# Mutating a nanobody against ribonuclease VapC

The target was ribonuclease VapC from Nitrospirillum amazonense: MLTARRLYVDANIIIYFFKAGGVLQQKAIEAFSYAQANRIPLITSELTVAECLFGPHKAGNQALVEGYRQLFHELGIFQLVPIKLQTIEAAARLGAHHQIKLMDALHVATAIEAGCDSLLTNDLKIRAGVDVQIIQFSGL

The starting nanobody, numbered sequentially along its chain: QVQLQESGGGLVQAGGSLRLSCAVSGIPLVLNVMYWYRQAPGKQRELVAIIDISSNTEYADSAKGRFTISRDNTKNTVYLQMDNLKPEDTAVYYCNAQLLITHYWGQGTQVTVSS

The predicted pose of the binder on its target:
Amino acid sequence: MLTARRLYVDANIIIYFFKAGGVLQQKAIEAFSYAQANRIPLITSELTVAECLFGPHKAGNQALVEGYRQLFHELGIFQLVPIKLQTIEAAARLGAHHQIKLMDALHVATAIEAGCDSLLTNDLKIRAGVDVQIIQFSGL
Amino acid sequence: QVQLQESGGGLVQAGGSLRLSCAVSGIPLVLNVMYWYRQAPGKQRELVAIIDISSNTEYADSAKGRFTISRDNTKNTVYLQMDNLKPEDTAVYYCNAQLLITHYWGQGTQVTVSS
């Protein structure tokens, strides 16, 4: 079902993957398994790491913190892209032009810089112009 | 790096019980479907039990009613409780962790059931 060649994954989809049970977790597992089986690189950014870790740190949930760290640093499921000043500046231009939130613009700019043709999200308001296809998680 | 270490095997009389453990490191156990397999000398490896991410369990017919798979995500450990053991349960028992499409194997633990 995914037609991507390099897929950028936003934080909410990764958070769904970690949640026990439920339809959202199963859909995330299926999407990531499909990507692995078809050798579609799963790409995300250093911003995503912060987004995933913030809640667990606020809650003092060290087991969940360690789980996300293993996911991002040890398992090789996702390729992490560093956030460069050039990317930050591109995000400011893109966000202003498309009238999207700066955090969304940072993800889109990072996806473009990493050569992703697609961005998987559950955010209905995210836009990327013609450079990256937005794939809605709800439509999977 | 991902490592699975089985323990708890040994020699037991028929009718006895053993509890096998599989300690998992380098991977968050909560994301895994976990399996126990066994292989007797001269036979093919066969599935014994499955516990999925939601803790639903499935058993081979030969294990139903006698074996119980369980998991403790806080200890990153999976267990196989084996009751009413029979000589035909003699085998090397392996745990297997599945994350997405990738499988990781332990080295196995020997279970021997004497008459």
């Amino acid at each position: 079902m995914l037609t991507a060649r390099r897929l950028y994954v936003d934080a909410n989809i990764i958070i769904y993957f970690f949640k026990a049970g439920g339809v959202l977790q199963q859909k995330a597992i299926e999407a990531f398994s499909y990507a692995q089986a078809n050798r579609i690189p799963l790409i995300t950014s250093e911003l995503t790491v912060a987004e995933c870790l913030f809640g667990p740190h606020k809650a003092g949930n060290q087991a969940l913190v360690e789980g996300y760290r293993q996911l991002f640093h040890e398992l090789g499921i996702f390729q992490l892209v560093p956030i460069k000043l050039q990317t930050i500046e591109a995000a400011a231009r893109l966000g202003a032009h498309h009238q999207i939130k700066l955090m969304d613009a940072l993800h889109v700019a990072t996806a473009i810089e990493a050569g992703c043709d697609s961005l998987l999200t559950n955010d209905l308001k995210i836009r990327a112009g013609v450079d990256v296809q937005i794939i809605q998680f709800s439509g999977l | 790096q991902v490592q699975l270490q089985e323990s708890g095997g040994g020699l037991v009389q028929a009718g006895g019980s053993l509890r096998l453990s599989c300690a998992v490191s380098g991977i968050p156990l909560v994301l895994n479907v976990m399996y126990w397999y066994r292989q007797a000398p001269g036979k093919q490896r066969e599935l014994v039990a499955i516990i999925d991410i939601s803790s639903n369990t499935e058993y081979a017919d030969s294990a139903k009613g006698r074996f119980t798979i369980s998991r403790d995500n806080t200890k990153n450990t999976v267990y196989l409780q084996m009751d009413n053991l029979k000589p035909e349960d003699t085998a090397v028992y392996y745990c297997n962790a599945q994350l997405l499409i990738t499988h990781y194997w332990g080295q196995g633990t020997q279970v021997t059931v004497s008459s």

Every structure described here, and every gain, loss or tie, is a computational estimate and not a measurement.

## Round 1: I27T, L31W and I53S

Together, I27T, L31W and I53S made a better predicted binder than the start and became the running best. In the nanobody's CDR1 loop, Leu31 had rested against the target's Phe17 and Phe18. The larger Trp31 also reached Leu71 and Leu75 and hydrogen-bonded to the Phe18 backbone.

Thr27 touched the target's Leu75 more lightly than isoleucine had, while Ser53 in CDR2 stayed at the fringe. The backbone of the binder's Val30 gained a hydrogen bond to the target's Gln25. No single mutation could be credited.

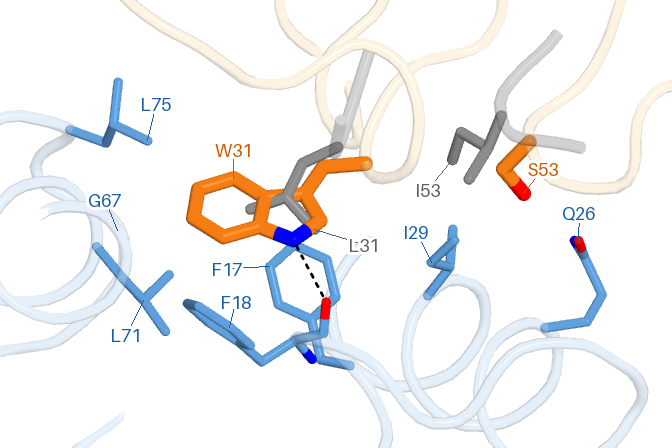
L31W and I53S near the target's Phe17, Phe18, Gln26 and Ile29, with old side chains in gray, new ones in orange and target residues in blue. These views use one predicted model apiece and draw its polar contacts as dashes; the discussion ignores those that don't recur across predictions.

## Round 2: G26S, P28G and S54I

The calculation disfavored G26S, P28G and S54I relative to the running best. All three binder positions made only glancing contacts before and after, but the pose shifted. Trp31 lost the target's Phe17 and its bond to Phe18, and the Val30 bond to Gln25 disappeared. Trading rigid proline for flexible glycine may have loosened CDR1.

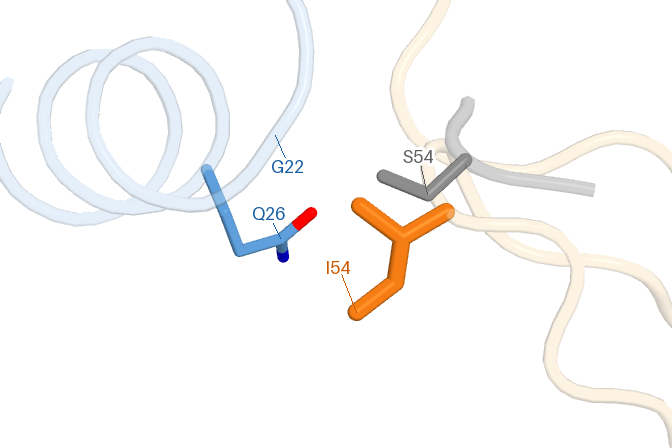
S54I beside the target's Gly22 and Gln26.

## Round 3: P28Y, L100A and I101E

The predicted effect of P28Y, L100A and I101E was strongly negative, and the variant could not be placed reliably on the target. In CDR3, Leu100 had nestled among the target's Ile29, Phe32, Ser33, Gln36 and Ile77, while Ile101 lay against Ser33, Gln36 and Ala37. Shrinking one and charging the other plausibly removed much of the hydrophobic contact.

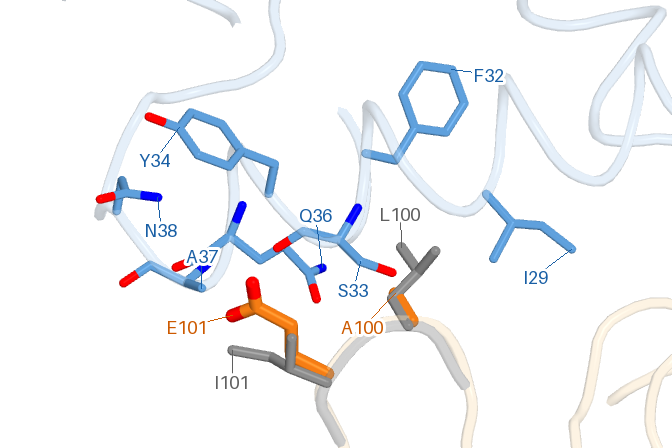
L100A and I101E laid onto the earlier pose, near the target's Ile29, Phe32, Gln36 and Ala37.

## Round 4: S53K

S53K alone gave a much poorer predicted binder. Serine had skimmed the target's Gln25, Gln26 and Ile29, whereas lysine pressed against Ile29, and the binder's Val30 lost its hydrogen bond to Gln25. A long, charged side chain probably fitted badly beside that hydrophobic residue.

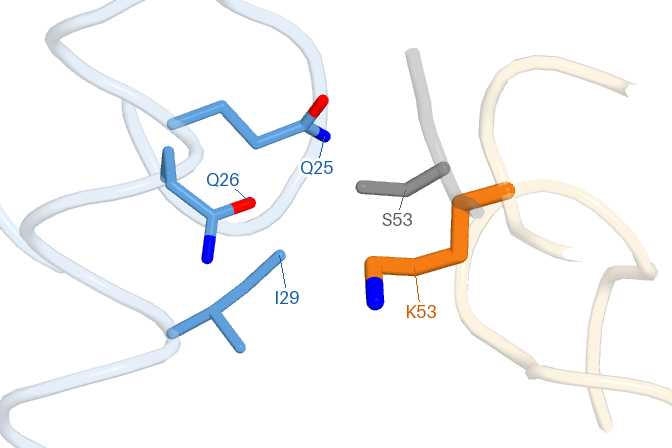
S53K with the target's Gln25, Gln26 and Ile29.

## Round 5: T27V, L99F and L100I

T27V, L99F and L100I were heavily disfavored by the calculation, leaving no dependable binding pose. The binder's Leu99 had covered the target's Leu75 and Ile77, next to the patch held by Leu100. Both replacements were still hydrophobic, so shape may have been the problem: phenylalanine is bulkier, and isoleucine branches closer to the backbone.

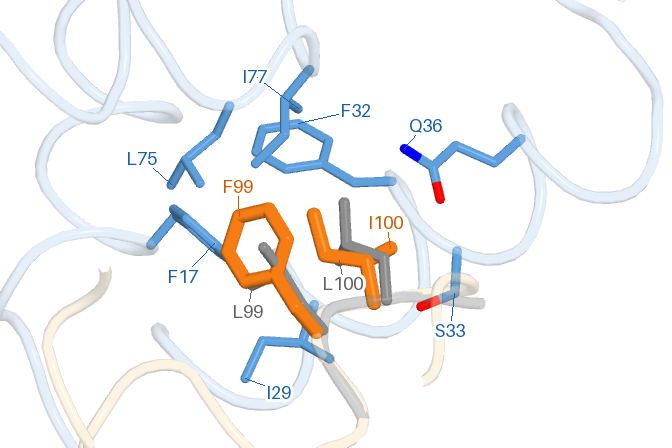
L100I and L99F laid onto the earlier pose, near the target's Phe32, Leu75 and Ile77.

## Round 6: S54R, L100I and I101A

Combining S54R, L100I and I101A had a large negative predicted effect, and the model settled on no clear arrangement. Ser54 had only brushed the target's Gly22, so the CDR3 changes were the likelier cause. Position 100 was again reshaped, and alanine offered little to cover the target's Ser33, Gln36 and Ala37.

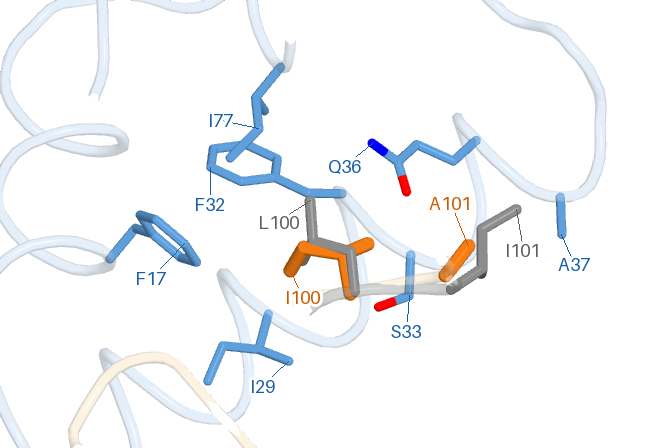
L100I and I101A laid onto the earlier pose, with the target's Phe32, Ser33, Gln36 and Ala37.

## Round 7: T27S, L99N and L100V

With T27S, L99N and L100V, the nanobody was a far poorer predicted binder, and its position on the target was uncertain. Asparagine put a polar amide where leucine had met the target's Leu75 and Ile77, and valine shortened the side chain facing Ile29 and Phe32. Either could have weakened the hydrophobic fit.

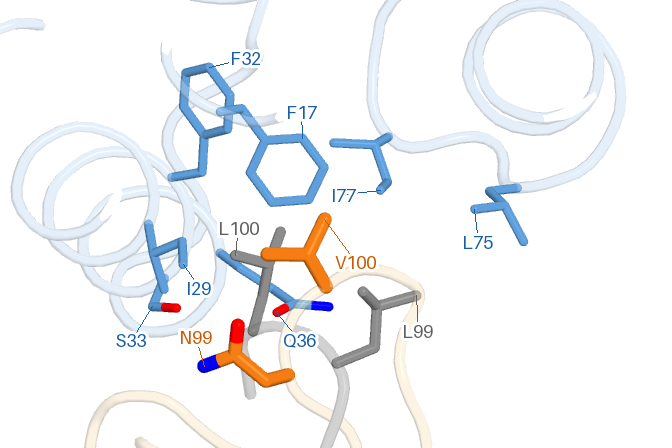
L100V and L99N near the target's Ile29, Phe32, Leu75 and Ile77.

## Round 8: W31L

The calculation favored W31L, which restored the original leucine and became the running best. Leu31 kept the target's Phe17 and Phe18 but gave up Leu71, Leu75 and the hydrogen bond. In exchange, the binder's Thr27 settled against Leu75, and Pro28 against Phe18 and Gly67.

The smaller side chain apparently let the rest of CDR1 sit closer. This also suggested that the first round's gain had come from I27T, I53S or both, the only mutations still present.

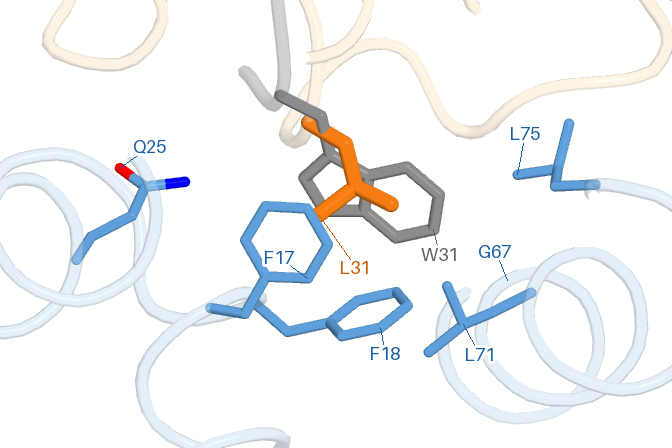
W31L among the target's Phe17, Phe18, Leu71 and Leu75.

## Round 9: L100N

On its own, L100N had a sharply negative predicted effect, with no trustworthy pose. Leucine had filled a largely hydrophobic patch formed by the target's Phe17, Ile29, Phe32, Gln36 and Ile77. Asparagine is similar in size, but its amide would find few hydrogen-bond partners there. This isolated change pointed to Leu100 as an anchor.

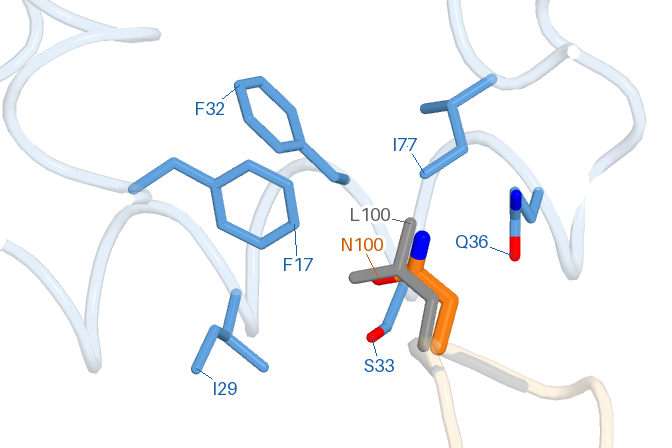
L100N laid onto the earlier pose, amid the target's Phe17, Ile29, Phe32 and Ile77.

## Round 10: L31K, S53G and I101F

L31K, S53G and I101F produced a much poorer predicted binder, docked in a different pose. Lys31 left the target's Phe17 and Phe18 and merely grazed Ser138 and Gly139, while Gly53 had no steady partner. Phe101 lay among target residues including Ala4, Leu7 and Tyr34. A charge facing the two phenylalanines may have undermined the original pose, though the lysine was never tested alone.

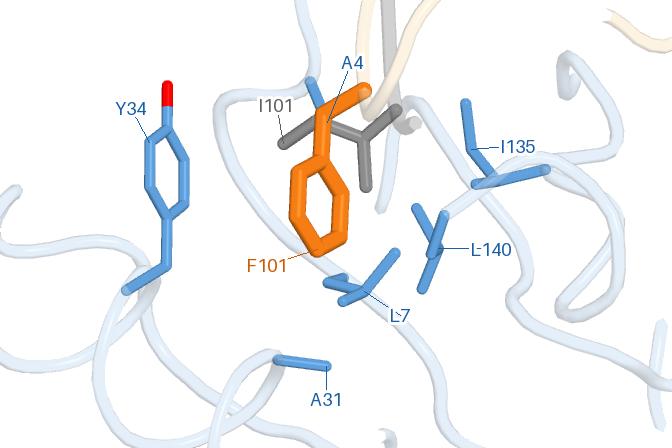
I101F with the old binder laid onto the new pose, near the target's Ala4, Leu7, Tyr34 and Leu140.

## Round 11: L31F

L31F was strongly disfavored by the calculation. Like tryptophan, phenylalanine reached beyond the target's Phe17 and Phe18 to Leu71 and Leu75, while the binder's Val30 lost contact with Phe18. Both aromatics thus touched more of the target than leucine and fared worse. Size alone could not explain the result, since the larger tryptophan cost less, perhaps thanks to its hydrogen bond.

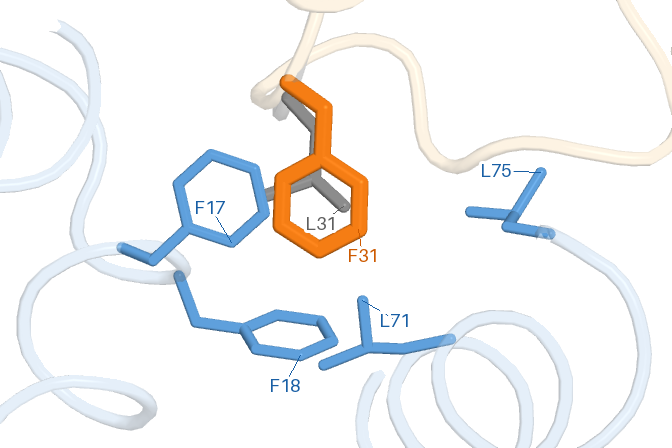
L31F with the target's Phe17, Phe18, Leu71 and Leu75.

## Round 12: L31I, S54W and L99F

The predicted effect of L31I, S54W and L99F was large and negative, and no convincing complex emerged. Ser54 had sat against the target's Gly21, in a loop that may leave little room for tryptophan. The other mutations reshaped the leucines facing the target's Phe17 and Phe18 and its Leu75 and Ile77, so the cause remained open.

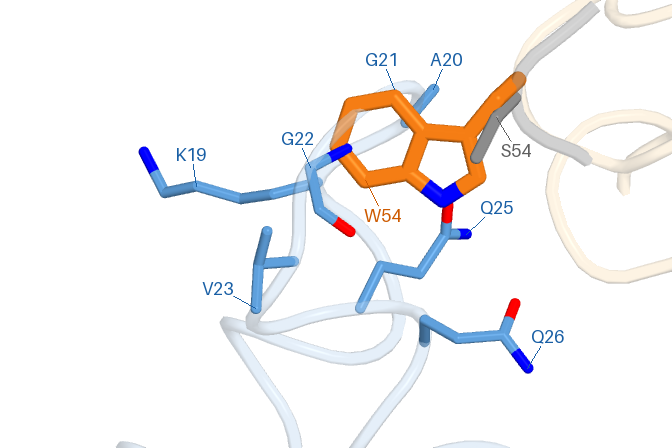
S54W laid onto the earlier pose, beside the target's Ala20, Gly21 and Gly22.

## Round 13: L99I, L100V and I101L

L99I, L100V and I101L yielded a far poorer predicted binder whose placement was unresolved. All three CDR3 residues stayed aliphatic, but valine would reach less deeply toward the target's Phe17, Ile29 and Phe32. That made it a likely culprit, as every variant lacking Leu100 had lost a reliable pose.

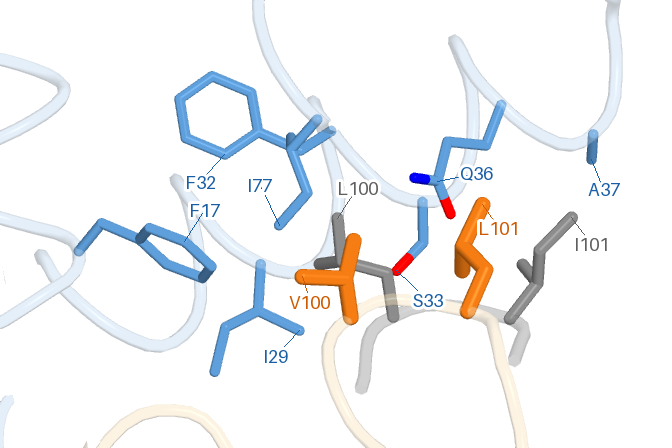
L100V and I101L laid onto the earlier pose, near the target's Phe17, Ile29, Phe32 and Gln36.

## Round 14: G26N

The predicted effect of G26N was essentially neutral, and the running best kept its glycine. Both residues only skimmed the target's Gln70, Glu74 and Leu75, consistent with a rim position where a small polar side chain adds little and costs little.

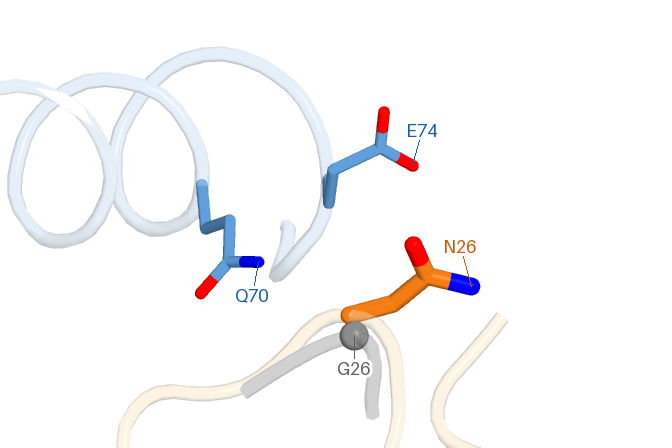
G26N beside the target's Gln70 and Glu74.

## Round 15: G26Y, L31F and S54I

The calculation heavily disfavored G26Y, L31F and S54I. Tyr26 stayed peripheral, and Ile54 met the target's Gly21 as serine had. Phe31 again extended to Leu71 and Leu75, while the binder's Pro28 lost Phe18, and Val30 lost both Ala20 and its bond to Gln25. Given its showing alone, L31F could have accounted for the decline.

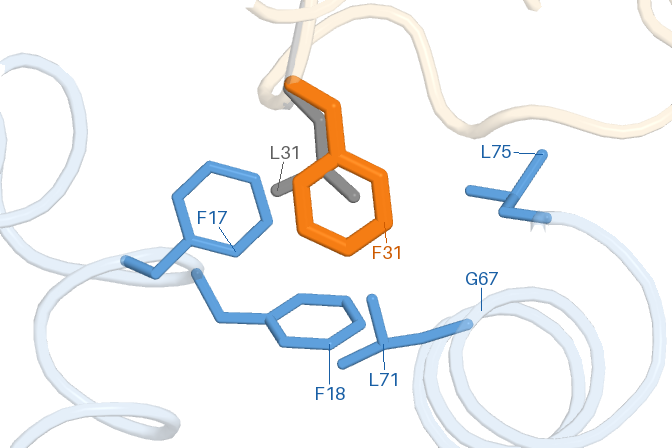
L31F near the target's Phe17, Phe18, Gly67, Leu71 and Leu75.

## Round 16: S54G, L99V and I101L

S54G, L99V and I101L had a positive predicted effect and became the running best. Gly54 and Val99 made lighter contacts than their predecessors, with the target's Gly21 and with Leu75 and Ile77, respectively. Leu101 preserved the contacts with Ser33, Gln36 and Ala37, including the backbone hydrogen bond to Gln36.

The backbone of the binder's Gln1 also gained a hydrogen bond to the target's Glu74. Smaller side chains may have eased the fit, but the contacts did not reveal which mutation helped.

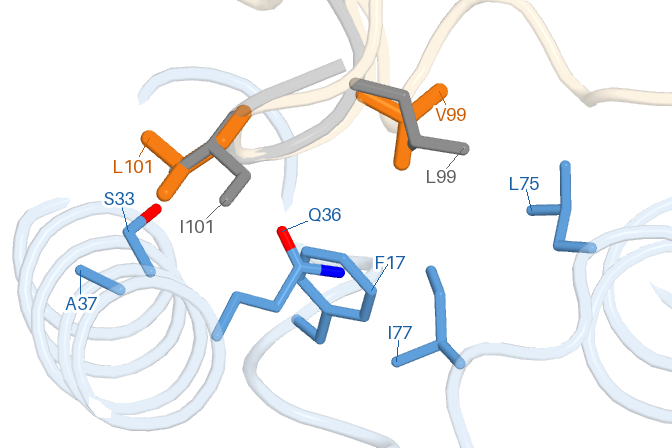
I101L and L99V with the target's Gln36, Ala37, Leu75 and Ile77.

## What this target wants

The best design overall came from round 16 and carried I27T, I53S, S54G, L99V and I101L. It was a far better predicted binder than the start, with a confidently modelled interface.

Its sequence: QVQLQESGGGLVQAGGSLRLSCAVSGTPLVLNVMYWYRQAPGKQRELVAIIDSGSNTEYADSAKGRFTISRDNTKNTVYLQMDNLKPEDTAVYYCNAQVLLTHYWGQGTQVTVSS

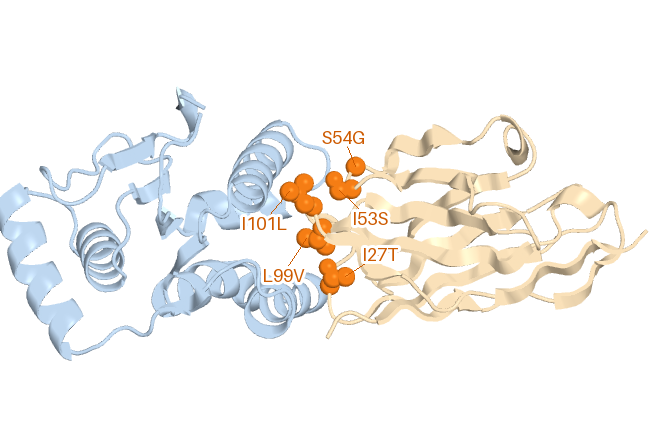
The final complex, with the target in pale blue, the binder in pale orange and side chains that differ from the start as orange spheres.

The predictions favor an interface carried by aliphatic side chains in CDR3 and CDR1. Leu100 belongs among the target's Phe17, Ile29, Phe32 and Ile77. Beside it, leucine or isoleucine at 101 covers Ser33, Gln36 and Ala37, and valine or leucine suits 99. In CDR1, Leu31 meets the target's Phe17 and Phe18, supported by Thr27 against Leu75, Pro28 against Phe18 and Val30 with its backbone bond to Gln25.

At the edges, the calculations favor small residues: serine at 53, which ended up hydrogen-bonded to the target's Gln25, and glycine or serine at 54. They argue against aromatics at 31, lysine at 53 and replacing Leu100, although only asparagine was tested there alone. Reaching more target residues with one large side chain was no advantage when its neighbors lost their hold.